Refining a minibinder against a rose EF-hand protein

The target is a putative serine/threonine-protein phosphatase with EF-hands from Rosa chinensis, possibly just one domain of it.

Target sequence: MGRKDQTKPQKPEIMQKGVPYTRQQIIDIFKGYDKNGDGKLSWDEVKAAFAKLGALLPDYRAWRGRRCADADKDGFISLETELNELVTYTLELKYTPRSN

Starting design: NNLLKGKTEVLSPKELNEAGYIMFRQLVKMAGGRPSRVRSVLQIIKNEILKDYSPSTTRLIFENMIKFLRKSKSSRVREYGKIARDFLNQ

Co-folded model of the target and the binder:
Amino acid sequence: MGRKDQTKPQKPEIMQKGVPYTRQQIIDIFKGYDKNGDGKLSWDEVKAAFAKLGALLPDYRAWRGRRCADADKDGFISLETELNELVTYTLELKYTPRSN
Amino acid sequence: NNLLKGKTEVLSPKELNEAGYIMFRQLVKMAGGRPSRVRSVLQIIKNEILKDYSPSTTRLIFENMIKFLRKSKSSRVREYGKIARDFLNQ
């Protein structure tokens, strides 16, 4: 079978709305994981955000997101200057909210 | 569409080691102690997770993963390494 559409597994579950998170919703989720309020996300915080979003492999997604966004290579993602690239990467994964 | 294609084509040895370690941990977790699940897990990782890398980069990531599998104290996990090598060679 050809999988030409963004390869997001469609599916389906019960009670699914089928609407992906918006850019602002993803921004808000990442910002919510800045536990220290220091304007940065650690690797663990990015991993937790991807787990919340439903990533199959949160560790891998956090690693990829840091590679895309961590311009100063300090192991943190600056909410002010680096979040946009992380959010753009995350949007392309097309996560959807799921009912509990 | 490979929107990150340019960034995924160049992984340093350090980055390959990091990705390989992540894949090693995930394979052990997803196999759930069952060698018979290893091939299907590797297929999922290759096709759904690593799809925006080139085949050669994917192979390098899996080679680093196999390095970690082979170092395990568990004979079962070392067997996963043999299965993964066979998977790569087909």

The starting design is a 90-residue minibinder that meets the target mainly through its second and third helices. From helix 2, E18, A19, I22, M23 and Q26 cover target L57, D59, Y60 and W63, while E15 forms a salt bridge with target R67. From helix 3, I44, I49 and L50 rest against target L56, L57 and Y60, and D52 pairs with target R64. Binder L3, L11 and Y53 add contacts with target E92, W63 and R64, respectively.

All structures and changes in binding described here are computed, and none has been checked by measurement. Each round makes replacements in the running best, initially the starting design, and is compared with it.

Round 1. With M23R/M30F/I49H, predicted binding is much weaker, and the variant is set aside. Binder M23 and I49 originally lie against target L57 and Y60, with M30 just grazing L57. The variant cannot be placed reliably on the target. Bringing a charge and a polar ring to this nonpolar patch may be costly, but the three effects cannot be separated.

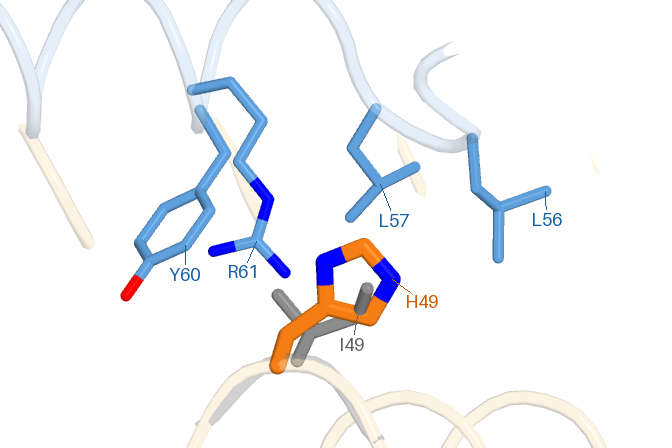
I49H near target L56, L57, Y60 and R61, overlaid on the earlier pose, with the old side chain gray, the new one orange and target residues blue. Here and below, any dashes link polar atoms that lie close in one sampled model; the text follows the consensus of the predictions, so the two can differ.

Round 2. E15K is predicted to impair binding severely. The glutamate in helix 2 forms a salt bridge with target R67, whereas the lysine variant has no dependable binding arrangement. Reversing the charge puts two positive groups near each other, so repulsion is a plausible cause. E15 stays.

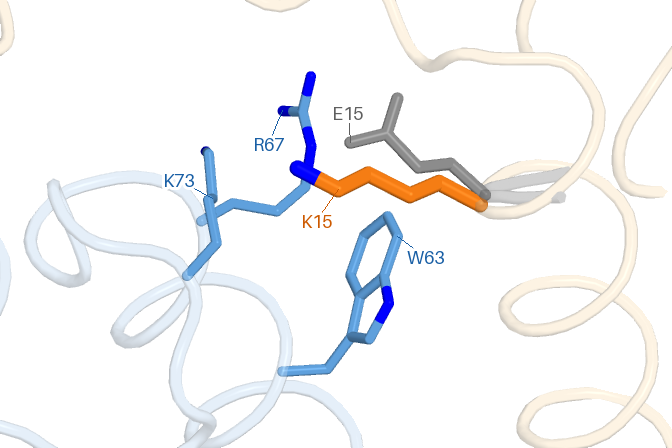
E15K overlaid on the earlier pose, with target W63, R67 and K73.

Round 3. T8V/A19Q/E48R is computed to be highly unfavorable and is dropped. Binder T8 has no lasting target contact, A19 sits against target W63, and E48 lightly brushes target R61. The variant's position is uncertain. Glutamine might crowd the tryptophan where alanine fits, and arginine might repel R61, though this round tests neither alone.

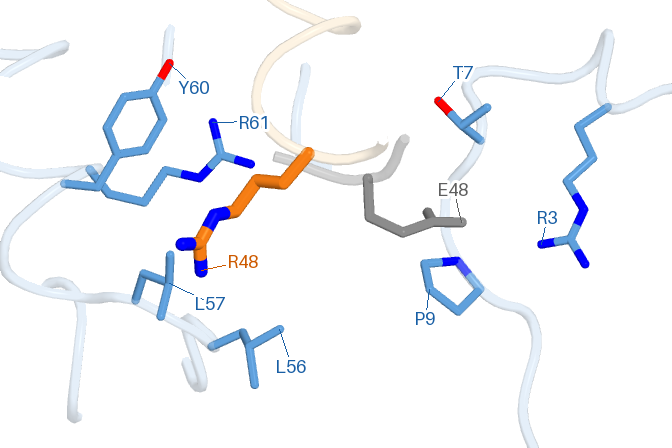
E48R overlaid on the earlier pose, with target residues including L56, L57, Y60 and R61.

Round 4. L3F leaves predicted binding about the same. The leucine in helix 1 leans on target E92, while the phenylalanine finds no persistent partner and the binder shifts. The larger aromatic side chain appears to offer no net benefit, and L3 is kept.

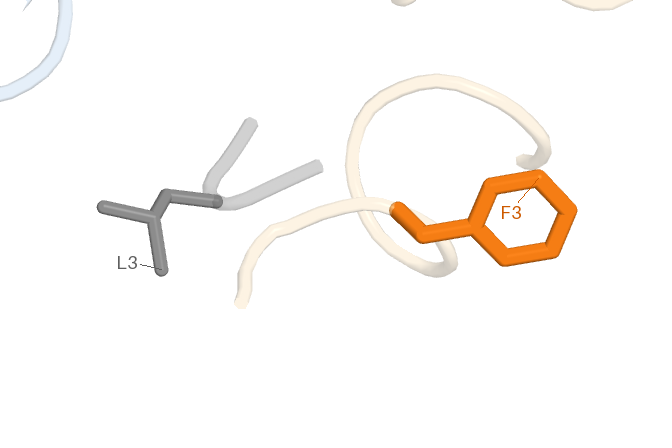
L3F, with the old binder overlaid on the new pose and no target residue near enough to draw.

Round 5. Predicted binding is weaker for L4Y/I49D/D52W, which is not carried forward. Binder L4 makes no regular target contact, but I49 meets target L57 and Y60, and D52 pairs with target R64. No trustworthy pose emerges for the variant. It puts a charge on a nonpolar surface and removes one from a salt bridge, and either could contribute.

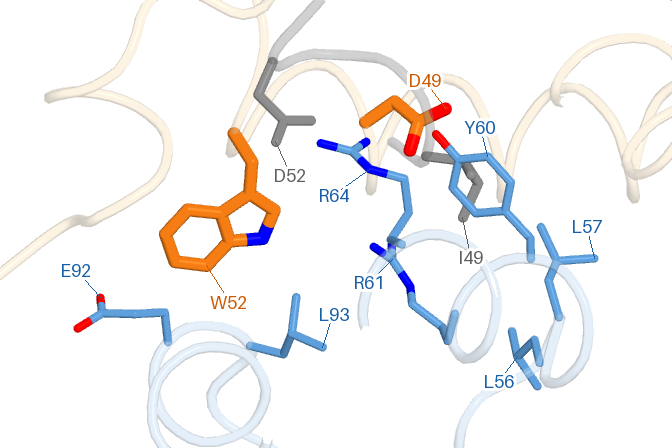
I49D and D52W with target residues including L57, Y60, R61 and R64.

Round 6. Q26I is predicted to impair binding, so Q26 remains. The glutamine in helix 2 rests on target L57, and the isoleucine variant's placement is unresolved. A leucine neighbor might seem to invite a hydrophobic partner, but target D59 is also close. This border may suit a polar group better than a branched, purely nonpolar side chain.

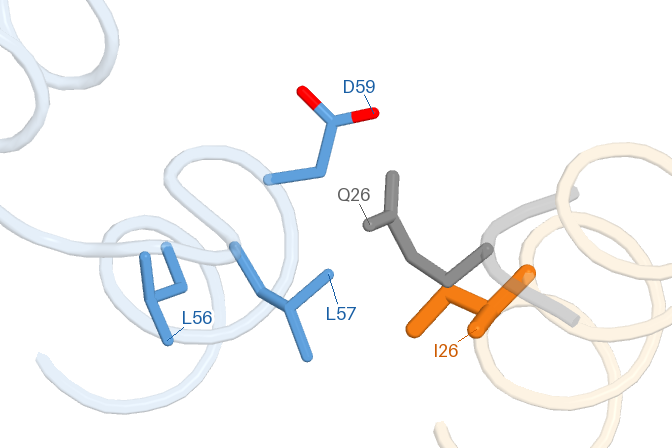
Q26I beside target L56, L57 and D59.

Round 7. For K7R/E18I/Q26M, predicted binding is far weaker, and the running best is unchanged. Binder K7 has no stable target contact, Q26 touches target L57, and E18 both lies against target W63 and hydrogen-bonds to it. The variant does not settle into a clear pose. Isoleucine cannot make that hydrogen bond, which is one possible cause among the three changes.

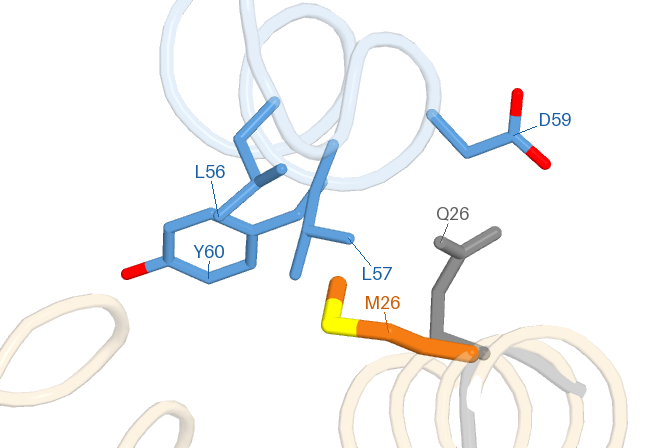
Q26M overlaid on the earlier pose, with target L56, L57, D59 and Y60.

Round 8. I22L is computed to be unfavorable and is discarded. In the middle of helix 2, I22 nestles among target D59, Y60 and W63, while the leucine variant yields no reliable complex. These side chains have the same size but branch at different atoms, suggesting that shape matters here as well as hydrophobicity.

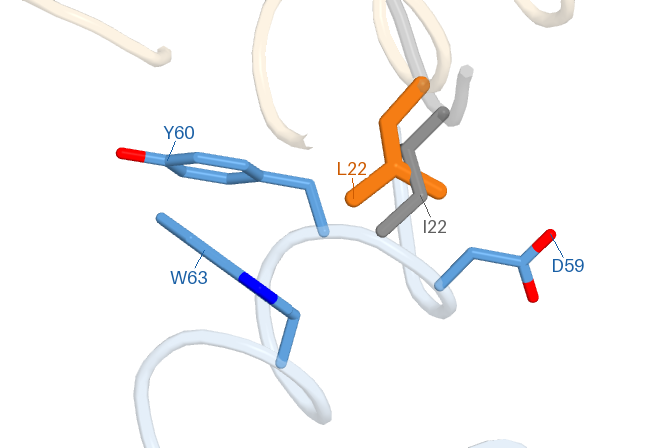
I22L among target D59, Y60 and W63.

Round 9. E18F/R25Y/D52W is predicted to impair binding greatly, and none of the three is kept. Bulky aromatics replace the hydrogen bond from E18 to target W63, the faint contact of R25 with target D59, and the salt bridge from D52 to target R64. Where the variant would sit is unclear. Lost polar interactions and crowding are both possible explanations.

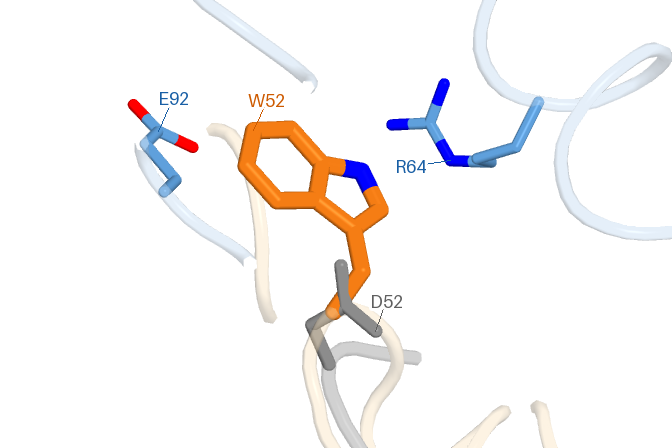
D52W with target R64 and E92.

Round 10. With E15A, predicted binding is stronger, and this variant becomes the running best. The salt bridge to target R67 disappears, the alanine only skims target W63 and R67, and the binder shifts. That bridge is therefore dispensable in the model. A small, neutral side chain may let the binder settle better, without the repulsion suspected for lysine in round 2.

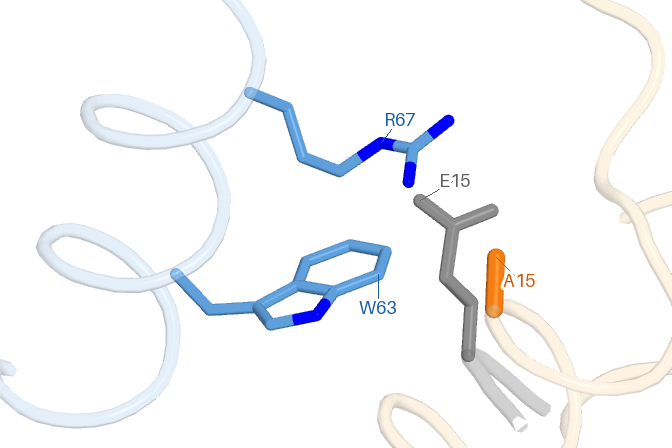
E15A beside target W63 and R67.

Round 11. L4N, made on the design carrying A15, has no clear effect on predicted binding. Neither leucine nor asparagine at this helix 1 position engages the target consistently, which probably explains why the change in polarity matters so little. L4 is retained.

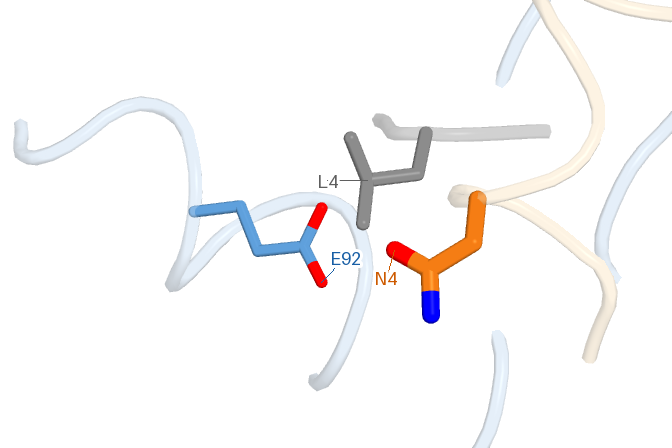
L4N with target E92.

Round 12. L11M is computed to be strongly unfavorable, so L11 stays. In the running best, this loop leucine makes only glancing contact with target W63 and R67, yet the methionine variant has no well-defined place on the target. Such light contacts do not explain so large an effect.

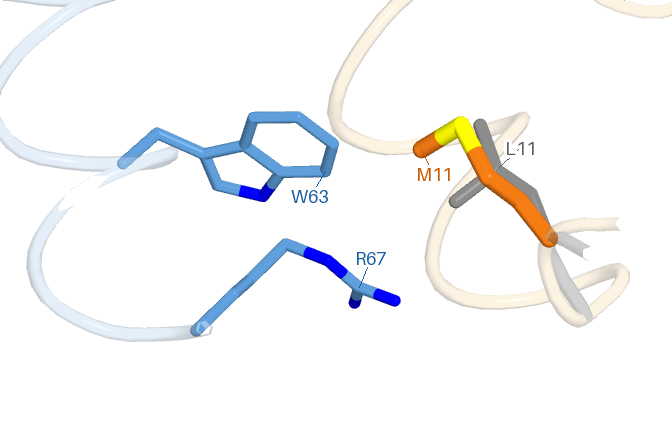
L11M overlaid on the earlier pose, with target W63 and R67.

Round 13. Predicted binding is much weaker with E18F alone, and it is rejected. The glutamate lies along target W63 and hydrogen-bonds to it, while the phenylalanine variant cannot be positioned with confidence. Phenylalanine offers a ring for packing but cannot accept a conventional hydrogen bond from the indole NH. This suggests that the polar contact matters, consistent with rounds 7 and 9, where E18 is also replaced.

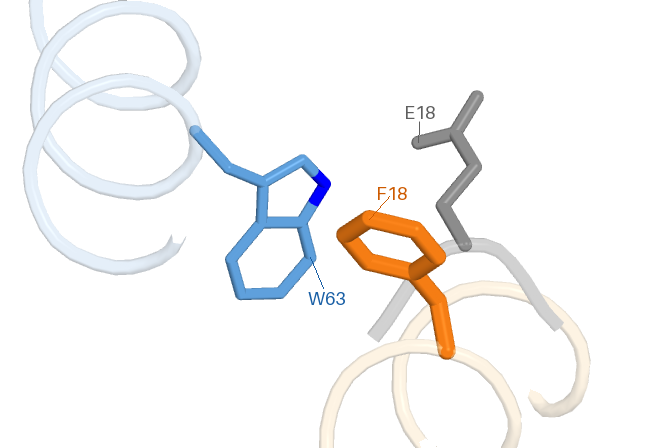
E18F next to target W63.

Round 14. E48R, now on its own, is predicted to impair binding sharply. In the running best, this helix 3 glutamate touches target P9, and the arginine variant gives no credible arrangement. The P9 contact explains little, but target K8 and R61 are nearby, so a positive charge may be repelled. E48 is kept.

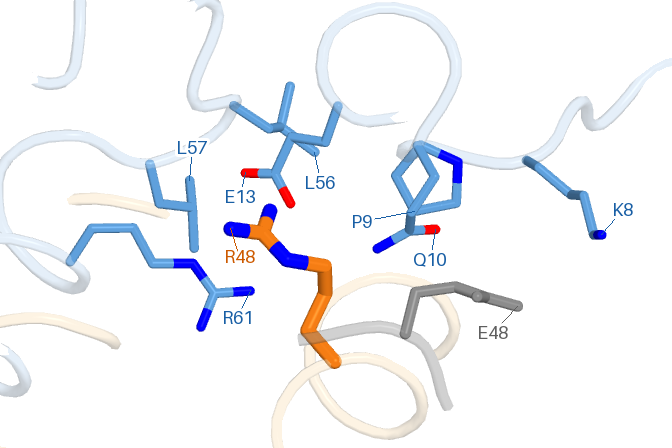
E48R overlaid on the earlier pose, with target residues including K8, P9, L57 and R61.

Round 15. I49M is computed to be favorable and joins E15A in the running best. Isoleucine contacts target L57 and Y60, whereas methionine contacts only Y60. Elsewhere, binder N2 gains a backbone hydrogen bond with target R64, M30 meets target L57 and I44 meets target L56, while L50 loses touch with target Y60. The flexible methionine may let neighboring residues fit better while keeping this position nonpolar, unlike the histidine and aspartate tried earlier.

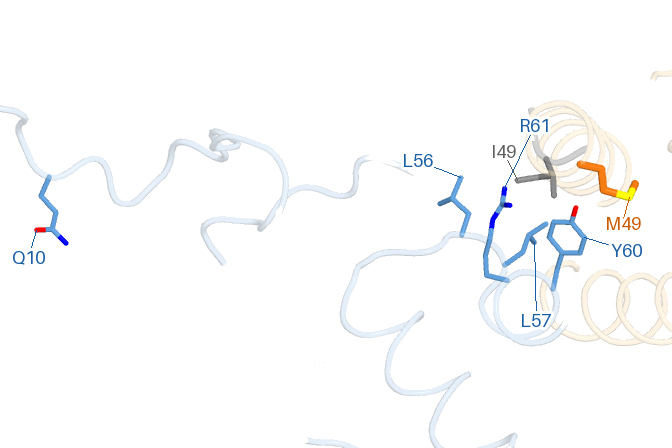
I49M with target Q10, L56, L57, Y60 and R61.

Round 16. With N64Q, predicted binding is essentially unchanged. This binder position lies in helix 4, and neither amide maintains contact with the target. Lengthening the side chain presumably leaves the interface undisturbed, and N64 remains.

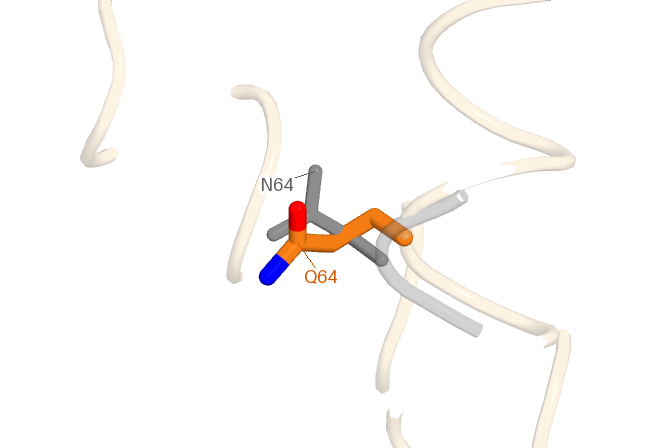
N64Q, with no target residue within drawing range.

Round 17. D52E is predicted to impair binding substantially and is not adopted. By now, D52 hydrogen-bonds to target Y60 and Y89, forms salt bridges with target R61 and R64, and presses against Y60 and R64. Glutamate keeps all of these and adds packing with Y89. However, binder N2 loses its backbone hydrogen bond with target R64 and its contact with target C68, and L3 loses its backbone hydrogen bond with target E92. The extra methylene may preserve the local network at the cost of displacing the binder's N-terminus.

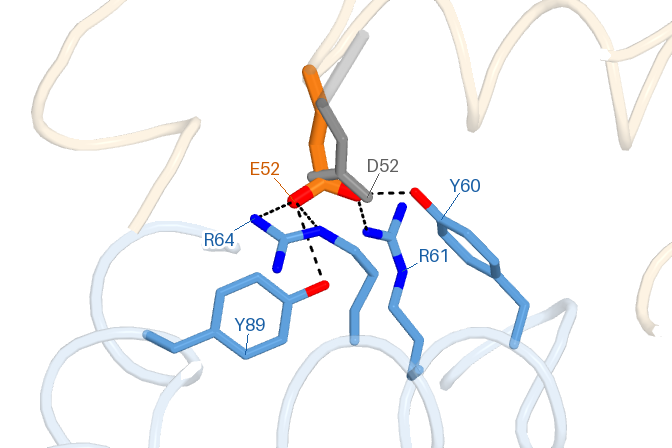
D52E among target Y60, R61, R64 and Y89.

Round 18. L4N, this time on the design carrying A15 and M49, makes little difference to predicted binding. As in round 11, neither side chain holds a target contact, so the position seems to contribute little directly. The running best keeps L4.

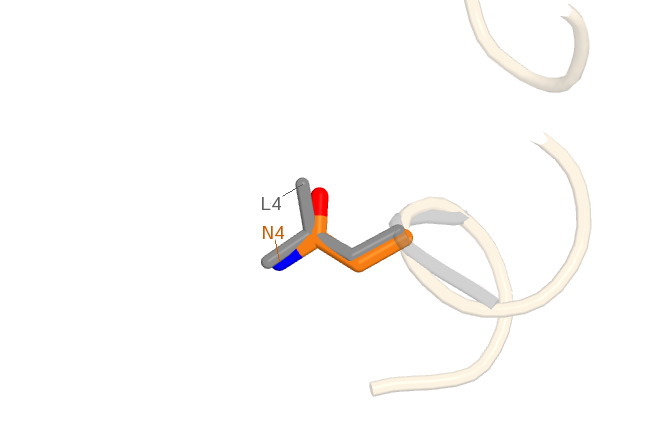
L4N, with no target residue close enough to be shown.

Round 19. Predicted binding is stronger with Q26N/I45M/R76I, and all three are carried forward. Where Q26 only brushes target L57 and D59, N26 rests on L57 and hydrogen-bonds to D59. M45 contacts target L57 as I45 does, and position 76 in helix 5 has no sustained target contact before or after. Binder D52 gains packing with target Y89, while E48 loses contact with target L56 and Y53 with target Y60. The shorter amide may suit this partly polar border, but no single replacement can be credited.

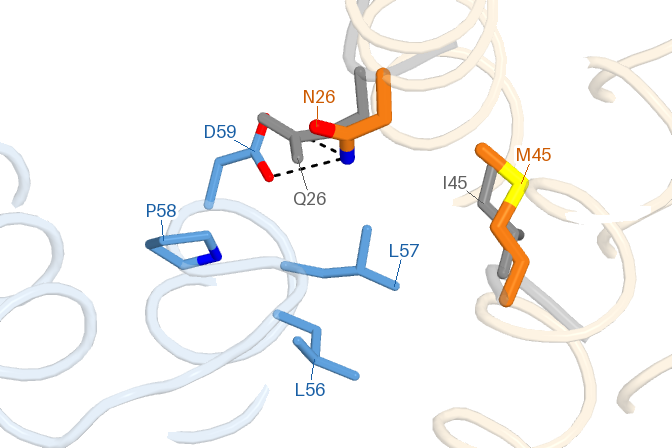
Q26N and I45M with target L56, L57, P58 and D59.

The best design overall is the one from round 19, carrying E15A/Q26N/I45M/I49M/R76I. Its predicted binding is much stronger than that of the starting design, and its interface is modelled with confidence.

Final design: NNLLKGKTEVLSPKALNEAGYIMFRNLVKMAGGRPSRVRSVLQIMKNEMLKDYSPSTTRLIFENMIKFLRKSKSSIVREYGKIARDFLNQ

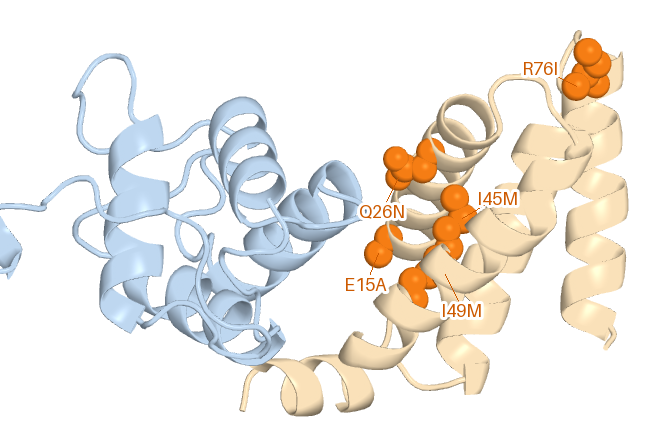
The whole final complex, with the target pale blue, the binder pale orange and side chains that differ from the start as orange spheres.

The predictions favor a binder that covers the target's loop leucines, L56 and L57, and its helical aromatics, Y60 and W63, with well-fitted nonpolar side chains. In the final design, binder A19, I22, M23, M30, I44, M45 and M49 provide this cover. Shape appears to count: isoleucine is preferred to leucine at 22, and methionine to isoleucine at 49. Charged or polar replacements at 19, 23 and 49 appear only in unfavorable combinations, so the case against each is tentative.

Around this patch, the predictions favor specific polar partners. Binder E18 supplies a hydrogen bond to target W63, and N26 one to target D59, though asparagine is tested only alongside other replacements. Acidic E48 and D52 answer target R61, and D52 also engages target R64, Y60 and Y89, with the short aspartate strongly preferred to glutamate. Binder Y53 lies against target W63 and R64, and the backbone of N2 and L3 ties the N-terminus to target R64 and E92. At position 15, a small neutral residue is favored even though it gives up a salt bridge, and in the final design target R67 pairs with binder E9.

The predictions argue against positive charge at binder positions 15 and 48, near the target's arginines, and against phenylalanine at 18, isoleucine at 26 and methionine at 11. Conservative replacements within the interface can be costly, while those tried alone at positions 3, 4 and 64 leave predicted binding about where it is.